# Point mutations in a minibinder against a bacterial NUDIX domain-containing protein

Target sequence: MNDSRDYPDRPICGVGIVVFFQQKVLLIRRGKPPRQGEWSIPGGKQKLGETLQQAARREVQEETGLKLGPLMLVDVVDSILKDSQGQIQYHYSLVEWTGEFLSGELNAADDASDAEWFELSEIKNLGLWEKTVEIINKADMIRKSLVP

Starting binder sequence: GRELTDEQVEQLREKIEQYANGFDSLLRMFEAFLYNPELFPASGPEGQREQFELFMEMFVDLLEDMFEDLDQMIEEFMDEDEEDEDEDEEEEEQ

Structure prediction before any mutation:
Amino acid sequence: MNDSRDYPDRPICGVGIVVFFQQKVLLIRRGKPPRQGEWSIPGGKQKLGETLQQAARREVQEETGLKLGPLMLVDVVDSILKDSQGQIQYHYSLVEWTGEFLSGELNAADDASDAEWFELSEIKNLGLWEKTVEIINKADMIRKSLVP
Amino acid sequence: GRELTDEQVEQLREKIEQYANGFDSLLRMFEAFLYNPELFPASGPEGQREQFELFMEMFVDLLEDMFEDLDQMIEEFMDEDEEDEDEDEEEEEQ
Repeated sequence: MNDSRDYPDRPICGVGIVVFFQQKVLLIRRGKPPRQGEWSIPGGKQKLGETLQQAARREVQEETGLKLGPLMLVDVVDSILKDSQGQIQYHYSLVEWTGEFLSGELNAADDASDAEWFELSEIKNLGLWEKTVEIINKADMIRKSLVP
Repeated sequence: GRELTDEQVEQLREKIEQYANGFDSLLRMFEAFLYNPELFPASGPEGQREQFELFMEMFVDLLEDMFEDLDQMIEEFMDEDEEDEDEDEEEEEQ
């Protein structure tokens, strides 16, 4: 029985961030279960006293070392997992953001075992969770709508 | 004077290009804000002022990051050059 994981008493607020650099997107490799070794977007839990954007920037910095430009809201997603007995094992309210790389040296750290830039054309072939692909595509559409 | 090696020059050039890309990205986002402020989280006149200030802070922060990185790289390169120059100067003095 540890903090912040299985069988919570309430939904946990988290963030996810689609980080772009030109035609590339930043992915991290999960260093812990569940889904250890799978690629995903950076993210984590919101801490008490943080705004959602502060949490997003902190998670990217902690996991990858990168600093971002302004953040745009992409979506809000429910992530709910029940165990074989029907009990709520995980319950996250995820606020998904997107932003552009500005500075820093890419370095996987914290709960990420690896971090890499992937071409957007490669995303479909990485075996990502379908929802993650949807969020990346939606983020890409949003950023392209800002270009005059 | 002392000269940077080809490798040192290339490292500086790569770092400068990274920052140039970052400034370009930030400028394009700022331009998007100026033309379409409703697409950004802040709303109303006070919210738009706050968003404008956030952009200005980001420009300043990026510039400070660039100067810190370049200054650190140059200091490291000059320490290497000083070791070589000190060896040459000792030889000449003797």

All structures and binding effects described here are model predictions, not experimental measurements.

## Met29 to Leu

Met29, in the binder's first helix, packs against target Pro70, Met72 and Leu146. With Leu in its place, the candidate underperforms in silico. Leu29 reaches only Pro70, which suggests that a shorter, branched side chain cannot span this hydrophobic patch.

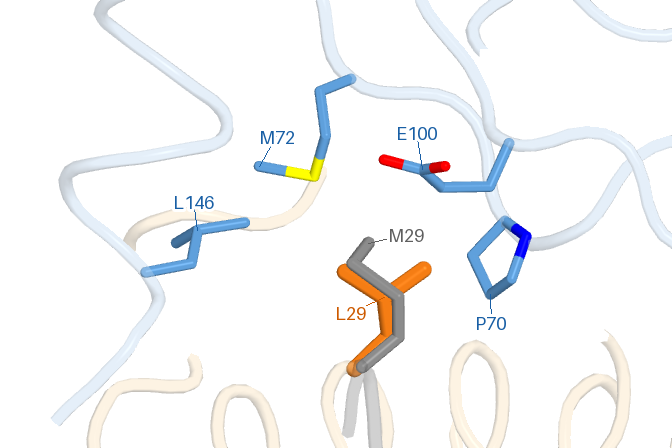
Met29 to Leu near target Pro70, Met72, Glu100 and Leu146, with the old side chain gray, the new one orange and target residues blue. The close-ups each come from a single predicted structure, whose polar contacts are dashed; the discussion ignores those that don't recur across predictions.

## Lys15 to Leu and Asp65 to Glu

Binder Lys15, in the first helix, forms a salt bridge with target Glu105. Asp65, in the second, forms one with target Lys67 and hydrogen-bonds to Ser103. Mutating both is predicted to weaken binding. The candidate cannot be placed reliably on the target, so its contacts are unknown. Leu removes a charge and Glu extends one farther from the backbone, and either could be responsible.

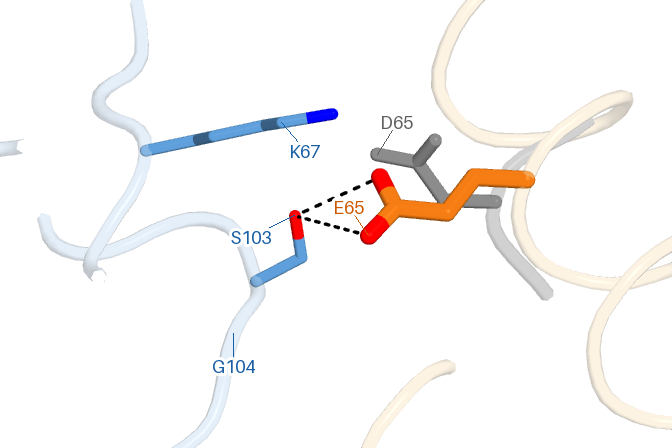
Asp65 to Glu, with target Lys67, Ser103 and Gly104.

## Gly22 to Ser

Gly22, in the binder's first helix, only grazes target Leu102. Predicted affinity rises with Ser, and this candidate becomes the running best. Ser22 rests against Leu102 and hydrogen-bonds to its backbone. The small hydroxyl side chain probably fills a gap while satisfying a backbone polar group. The gain comes even though binder Asp69 now lies near the similarly charged target Glu105.

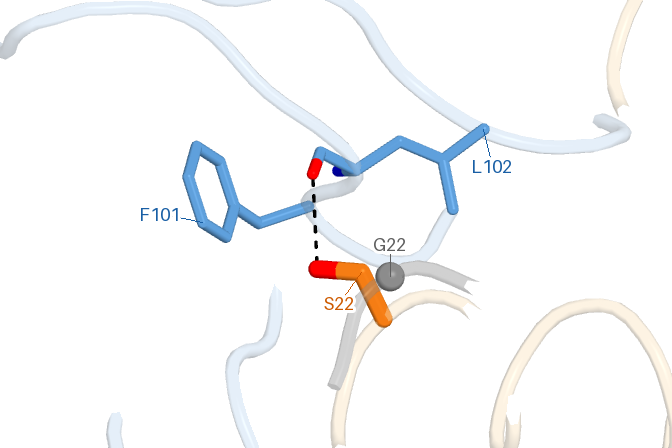
Gly22 to Ser, with target Phe101 and Leu102.

## Glu92 to Leu

Glu92, in the binder's acidic tail, has no lasting contact with the target. The Leu candidate ranks about level with the running best and is not kept. Leu92 also finds no partner, so the change in chemistry probably goes unfelt at the interface.

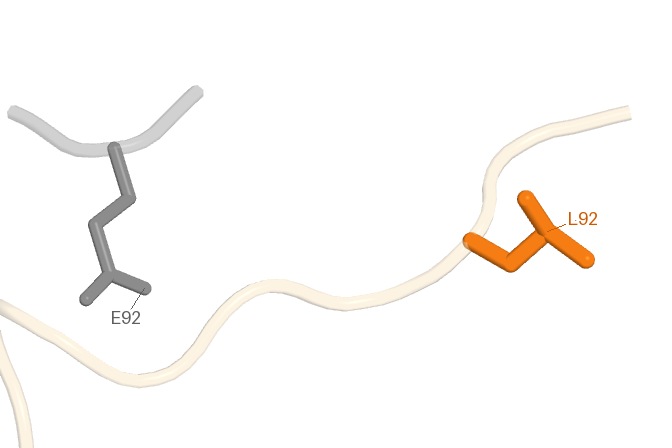
Glu92 to Leu, with the old binder overlaid on the new pose and no target residue near enough to draw.

## Met29 to Tyr

Binder Met29 still lies against target Pro70, Met72 and Leu146. With Tyr here, the modelled interaction gets stronger, and the mutation joins Ser22 in the running best. Tyr29 gives up Met72, keeps Pro70 and Leu146, and adds packing against Glu100. Together with the Leu result, this suggests that the position rewards reach and a broad packing surface more than hydrophobicity alone.

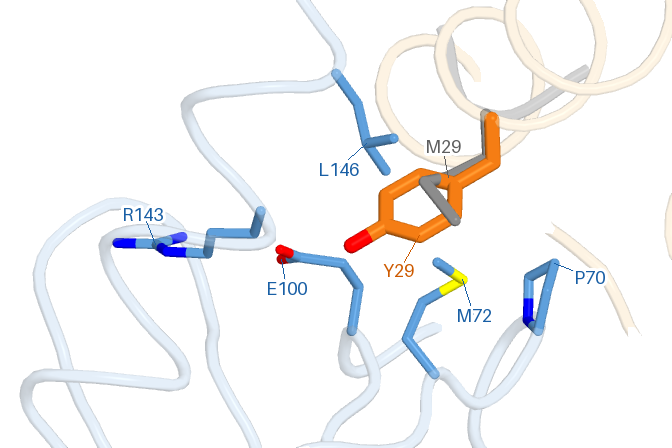
Met29 to Tyr, with target Pro70, Met72, Glu100, Arg143 and Leu146.

## Arg28 to Pro and Leu62 to Pro

Arg28, in the binder's first helix, leans on target Val147, while Leu62, in the second, packs against target Leu102. Predicted affinity falls sharply when both become Pro. No dependable binding pose emerges. Proline lacks the backbone NH needed for helical hydrogen bonding, so either mutation may distort its helix as well as remove a contact.

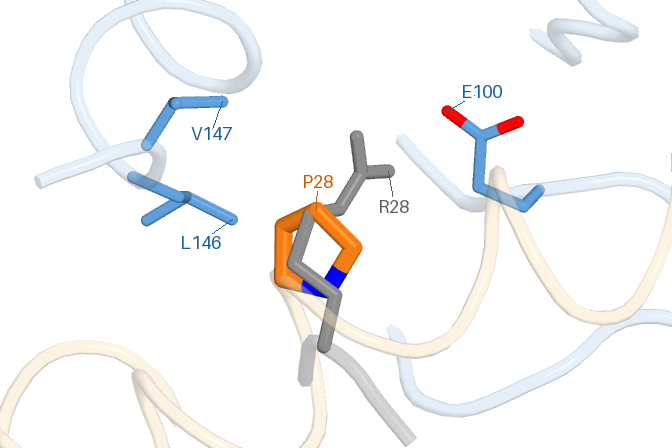
Arg28 to Pro, with target Glu100, Leu146 and Val147.

## Glu92 to Leu

In the running best, which now carries Tyr29, binder Glu92 remains free of steady target contacts. Replacing it with Leu leaves predicted binding essentially unchanged, and Glu stays. Leu92 again engages nothing on the target.

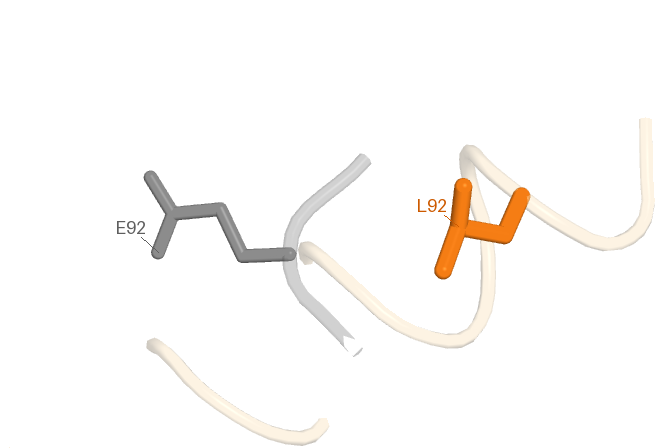
Glu92 to Leu, with the earlier binder superimposed on the new pose and no target residue in drawing range.

## Met58 to Phe and Asp65 to Gln

In the binder's second helix, Met58 covers target Gly69 and Pro70. Asp65 pairs with target Lys67 and both touches and hydrogen-bonds to Ser103. The double mutant performs about as well as the running best in silico, and neither mutation is carried forward.

Phe58 keeps the Met contacts and also reaches target Arg57. Gln65 trades the salt bridge for a hydrogen bond to Lys67 and loses Ser103. Extra packing may offset weaker polar contacts, or both mutations may be nearly neutral.

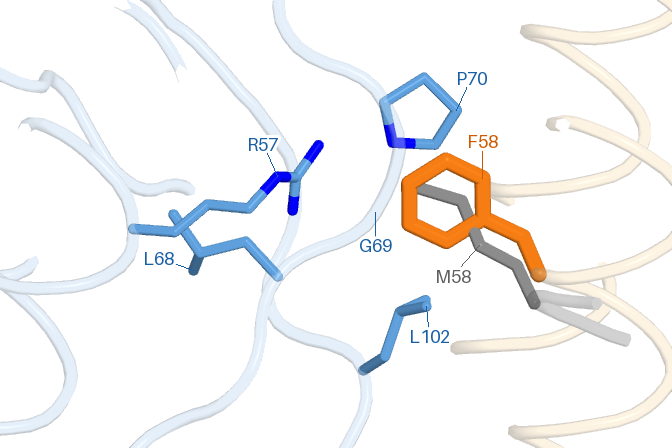
Met58 to Phe, with target Arg57, Leu68, Gly69, Pro70 and Leu102.

## Ser25 to Thr and Met58 to Leu

Ser25, in the binder's first helix, sits against target Glu100, and binder Met58 against target Gly69 and Pro70. This candidate outperforms the running best in silico, so both mutations are carried forward.

Thr25 and Leu58 keep the same partners, but the surrounding contacts shift. Binder Tyr29 gains a hydrogen bond to target Glu100 and moves from Leu146 to Val147, while binder Leu39 picks up Leu146. Binder Asn21 and Leu26 lose touch with target Phe21 and Pro70, respectively. The branched side chains may seat the helices more favorably, though neither mutation can be credited alone.

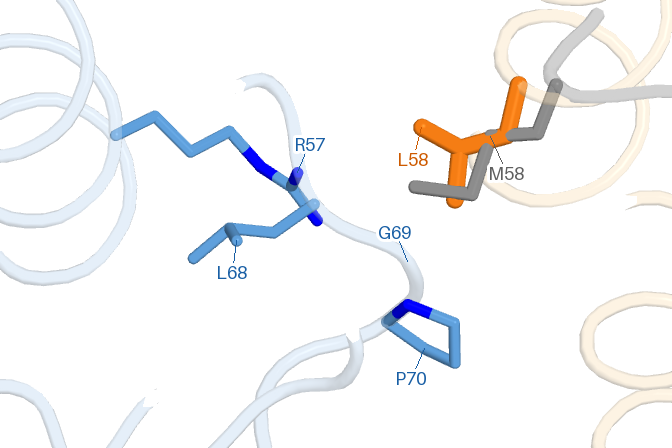
Met58 to Leu, with target Arg57, Leu68, Gly69 and Pro70.

## Asp65 to Leu

Binder Asp65 packs against target Lys67 and Ser103, with a salt bridge to the former and a hydrogen bond to the latter. With Leu here, the modelled interaction gets much weaker. Leu65 retains only packing against Lys67. Elsewhere, binder Gln18 loses target Phe101, and binder Asp69 moves away from target Glu105.

Leu resembles Asp in shape, so the likely cause is the loss of polar bonding. That fits the tolerated candidate containing Gln65, which still hydrogen-bonds to Lys67.

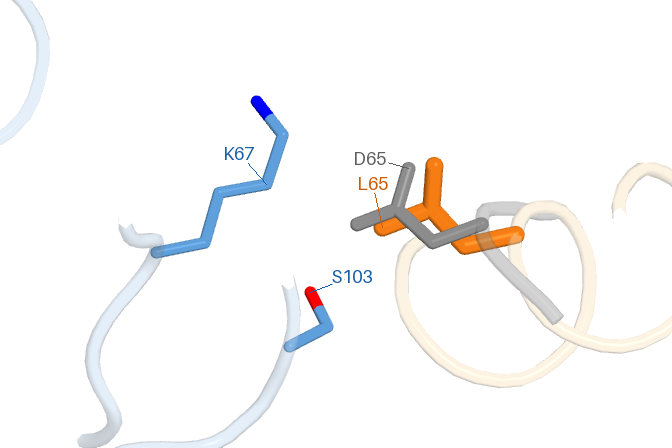
Asp65 to Leu, with target Lys67 and Ser103.

## Arg28 to Val and Asp65 to His

Binder Arg28 now hydrogen-bonds to the backbone of target Pro148, and Asp65 bonds to target Lys67 and Ser103. The candidate with Val and His ranks lower. Val28 simply packs against target Val147, and His65 against Ser103. Binder Tyr29 regains target Leu146, and the like charges of binder Asp69 and target Glu105 separate. These changes apparently do not make up for the missing polar bonds, although the cost cannot be divided between the mutations.

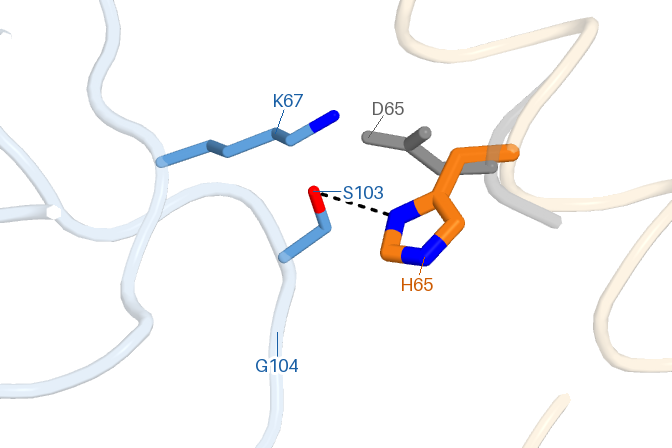
Asp65 to His, with target Lys67, Ser103 and Gly104.

## Phe55 to Leu

Phe55, in the binder's second helix, packs against target Pro70. Substituting Leu is predicted to weaken binding. Leu55 still touches Pro70, but binder Tyr29 slips from target Val147 back to Leu146 and loses its hydrogen bond to Glu100. Aromatic rings pack well against proline, and this one may also help hold Tyr29 in position.

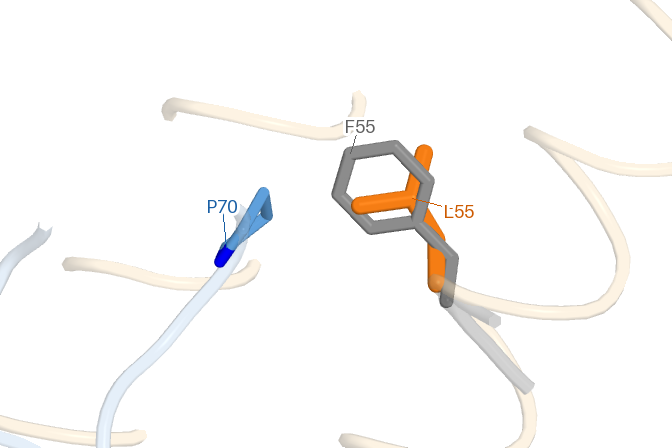
Phe55 to Leu, with target Pro70.

## Glu85 to Asn

Glu85 lies in the binder's tail without a stable partner on the target. Predicted affinity holds about steady with Asn, and the running best stands. Asn85 is equally unengaged, suggesting that this charge contributes little.

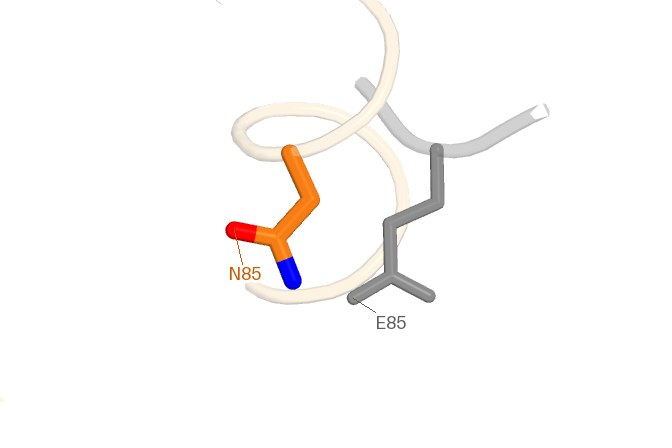
Glu85 to Asn, with the old binder overlaid on the new pose and no target residue close enough to show.

## Glu92 to Leu

With Thr25 and Leu58 in place, binder Glu92 still makes no persistent target contact. The Leu candidate once more ranks about the same and is set aside. Leu92 stays clear of the target in this background too.

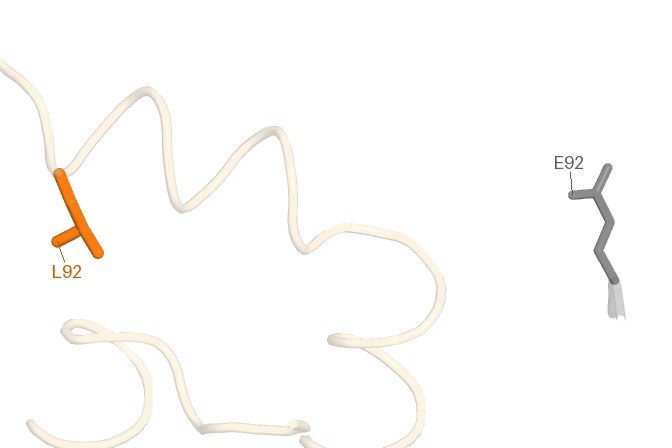
Glu92 to Leu, with the previous binder aligned to the new pose and no target residue near enough to appear.

## Tyr19 to Val

Tyr19, in the binder's first helix, rests on target Ser103. Shortening it to Val yields a candidate that underperforms in silico. Val19 makes no steady target contact, and binder Leu62 and Asp65 lose their packing against target Leu102 and Ser103, respectively. The large ring probably supports the fit of both helices against this loop.

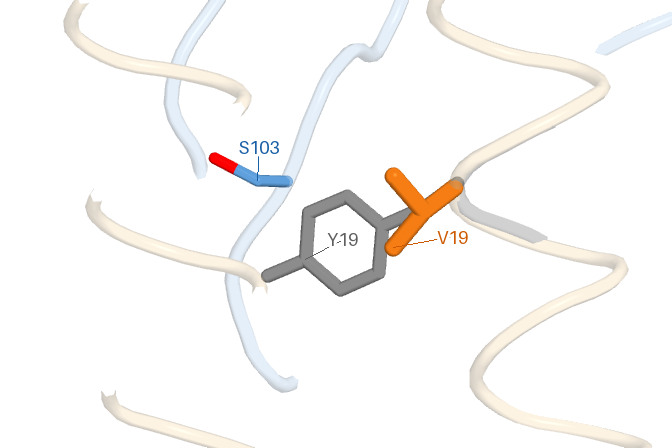
Tyr19 to Val, with target Ser103.

## The final design

The best design overall combines Gly22 to Ser, Ser25 to Thr, Met29 to Tyr and Met58 to Leu. It ranks far higher than the starting binder, and its interface is predicted with confidence.

Final binder sequence: GRELTDEQVEQLREKIEQYANSFDTLLRYFEAFLYNPELFPASGPEGQREQFELFMELFVDLLEDMFEDLDQMIEEFMDEDEEDEDEDEEEEEQ

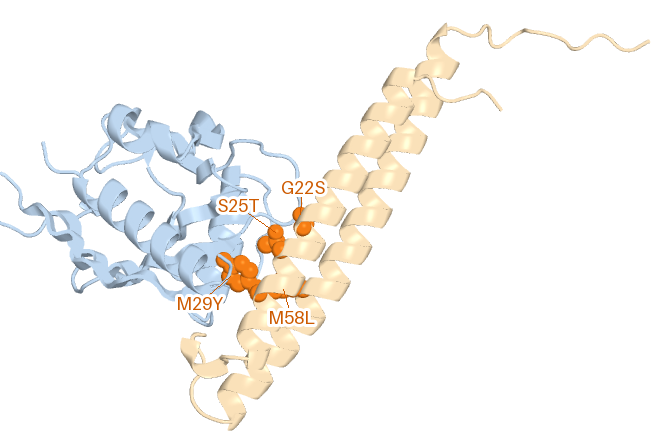
The final complex, with the target pale blue, the binder pale orange and the side chains that differ from the start as orange spheres.

## What this target wants from a binder

Around target Pro70 and Glu100, the predictions favor aromatic side chains at binder positions 29 and 55, with Tyr29 also supplying a hydrogen bond. Thr25 and Leu58 are favored there as a pair. Along the target loop from Phe101 to Glu105, they favor a small hydrogen-bonding residue at binder position 22 and a large ring at 19. Binder position 65 appears to need a polar partner for target Lys67, with Asp the best-supported choice.

Binder Lys15, Arg28 and Leu62 provide a salt bridge, a hydrogen bond to the target backbone and hydrophobic packing, respectively. They seem worth keeping, although each is tested only alongside another mutation.

The predictions argue against Leu at binder position 65, smaller aliphatic side chains at 19, 29 or 55, and prolines within the helices. Mutations at tail positions 85 and 92 offer no computed benefit.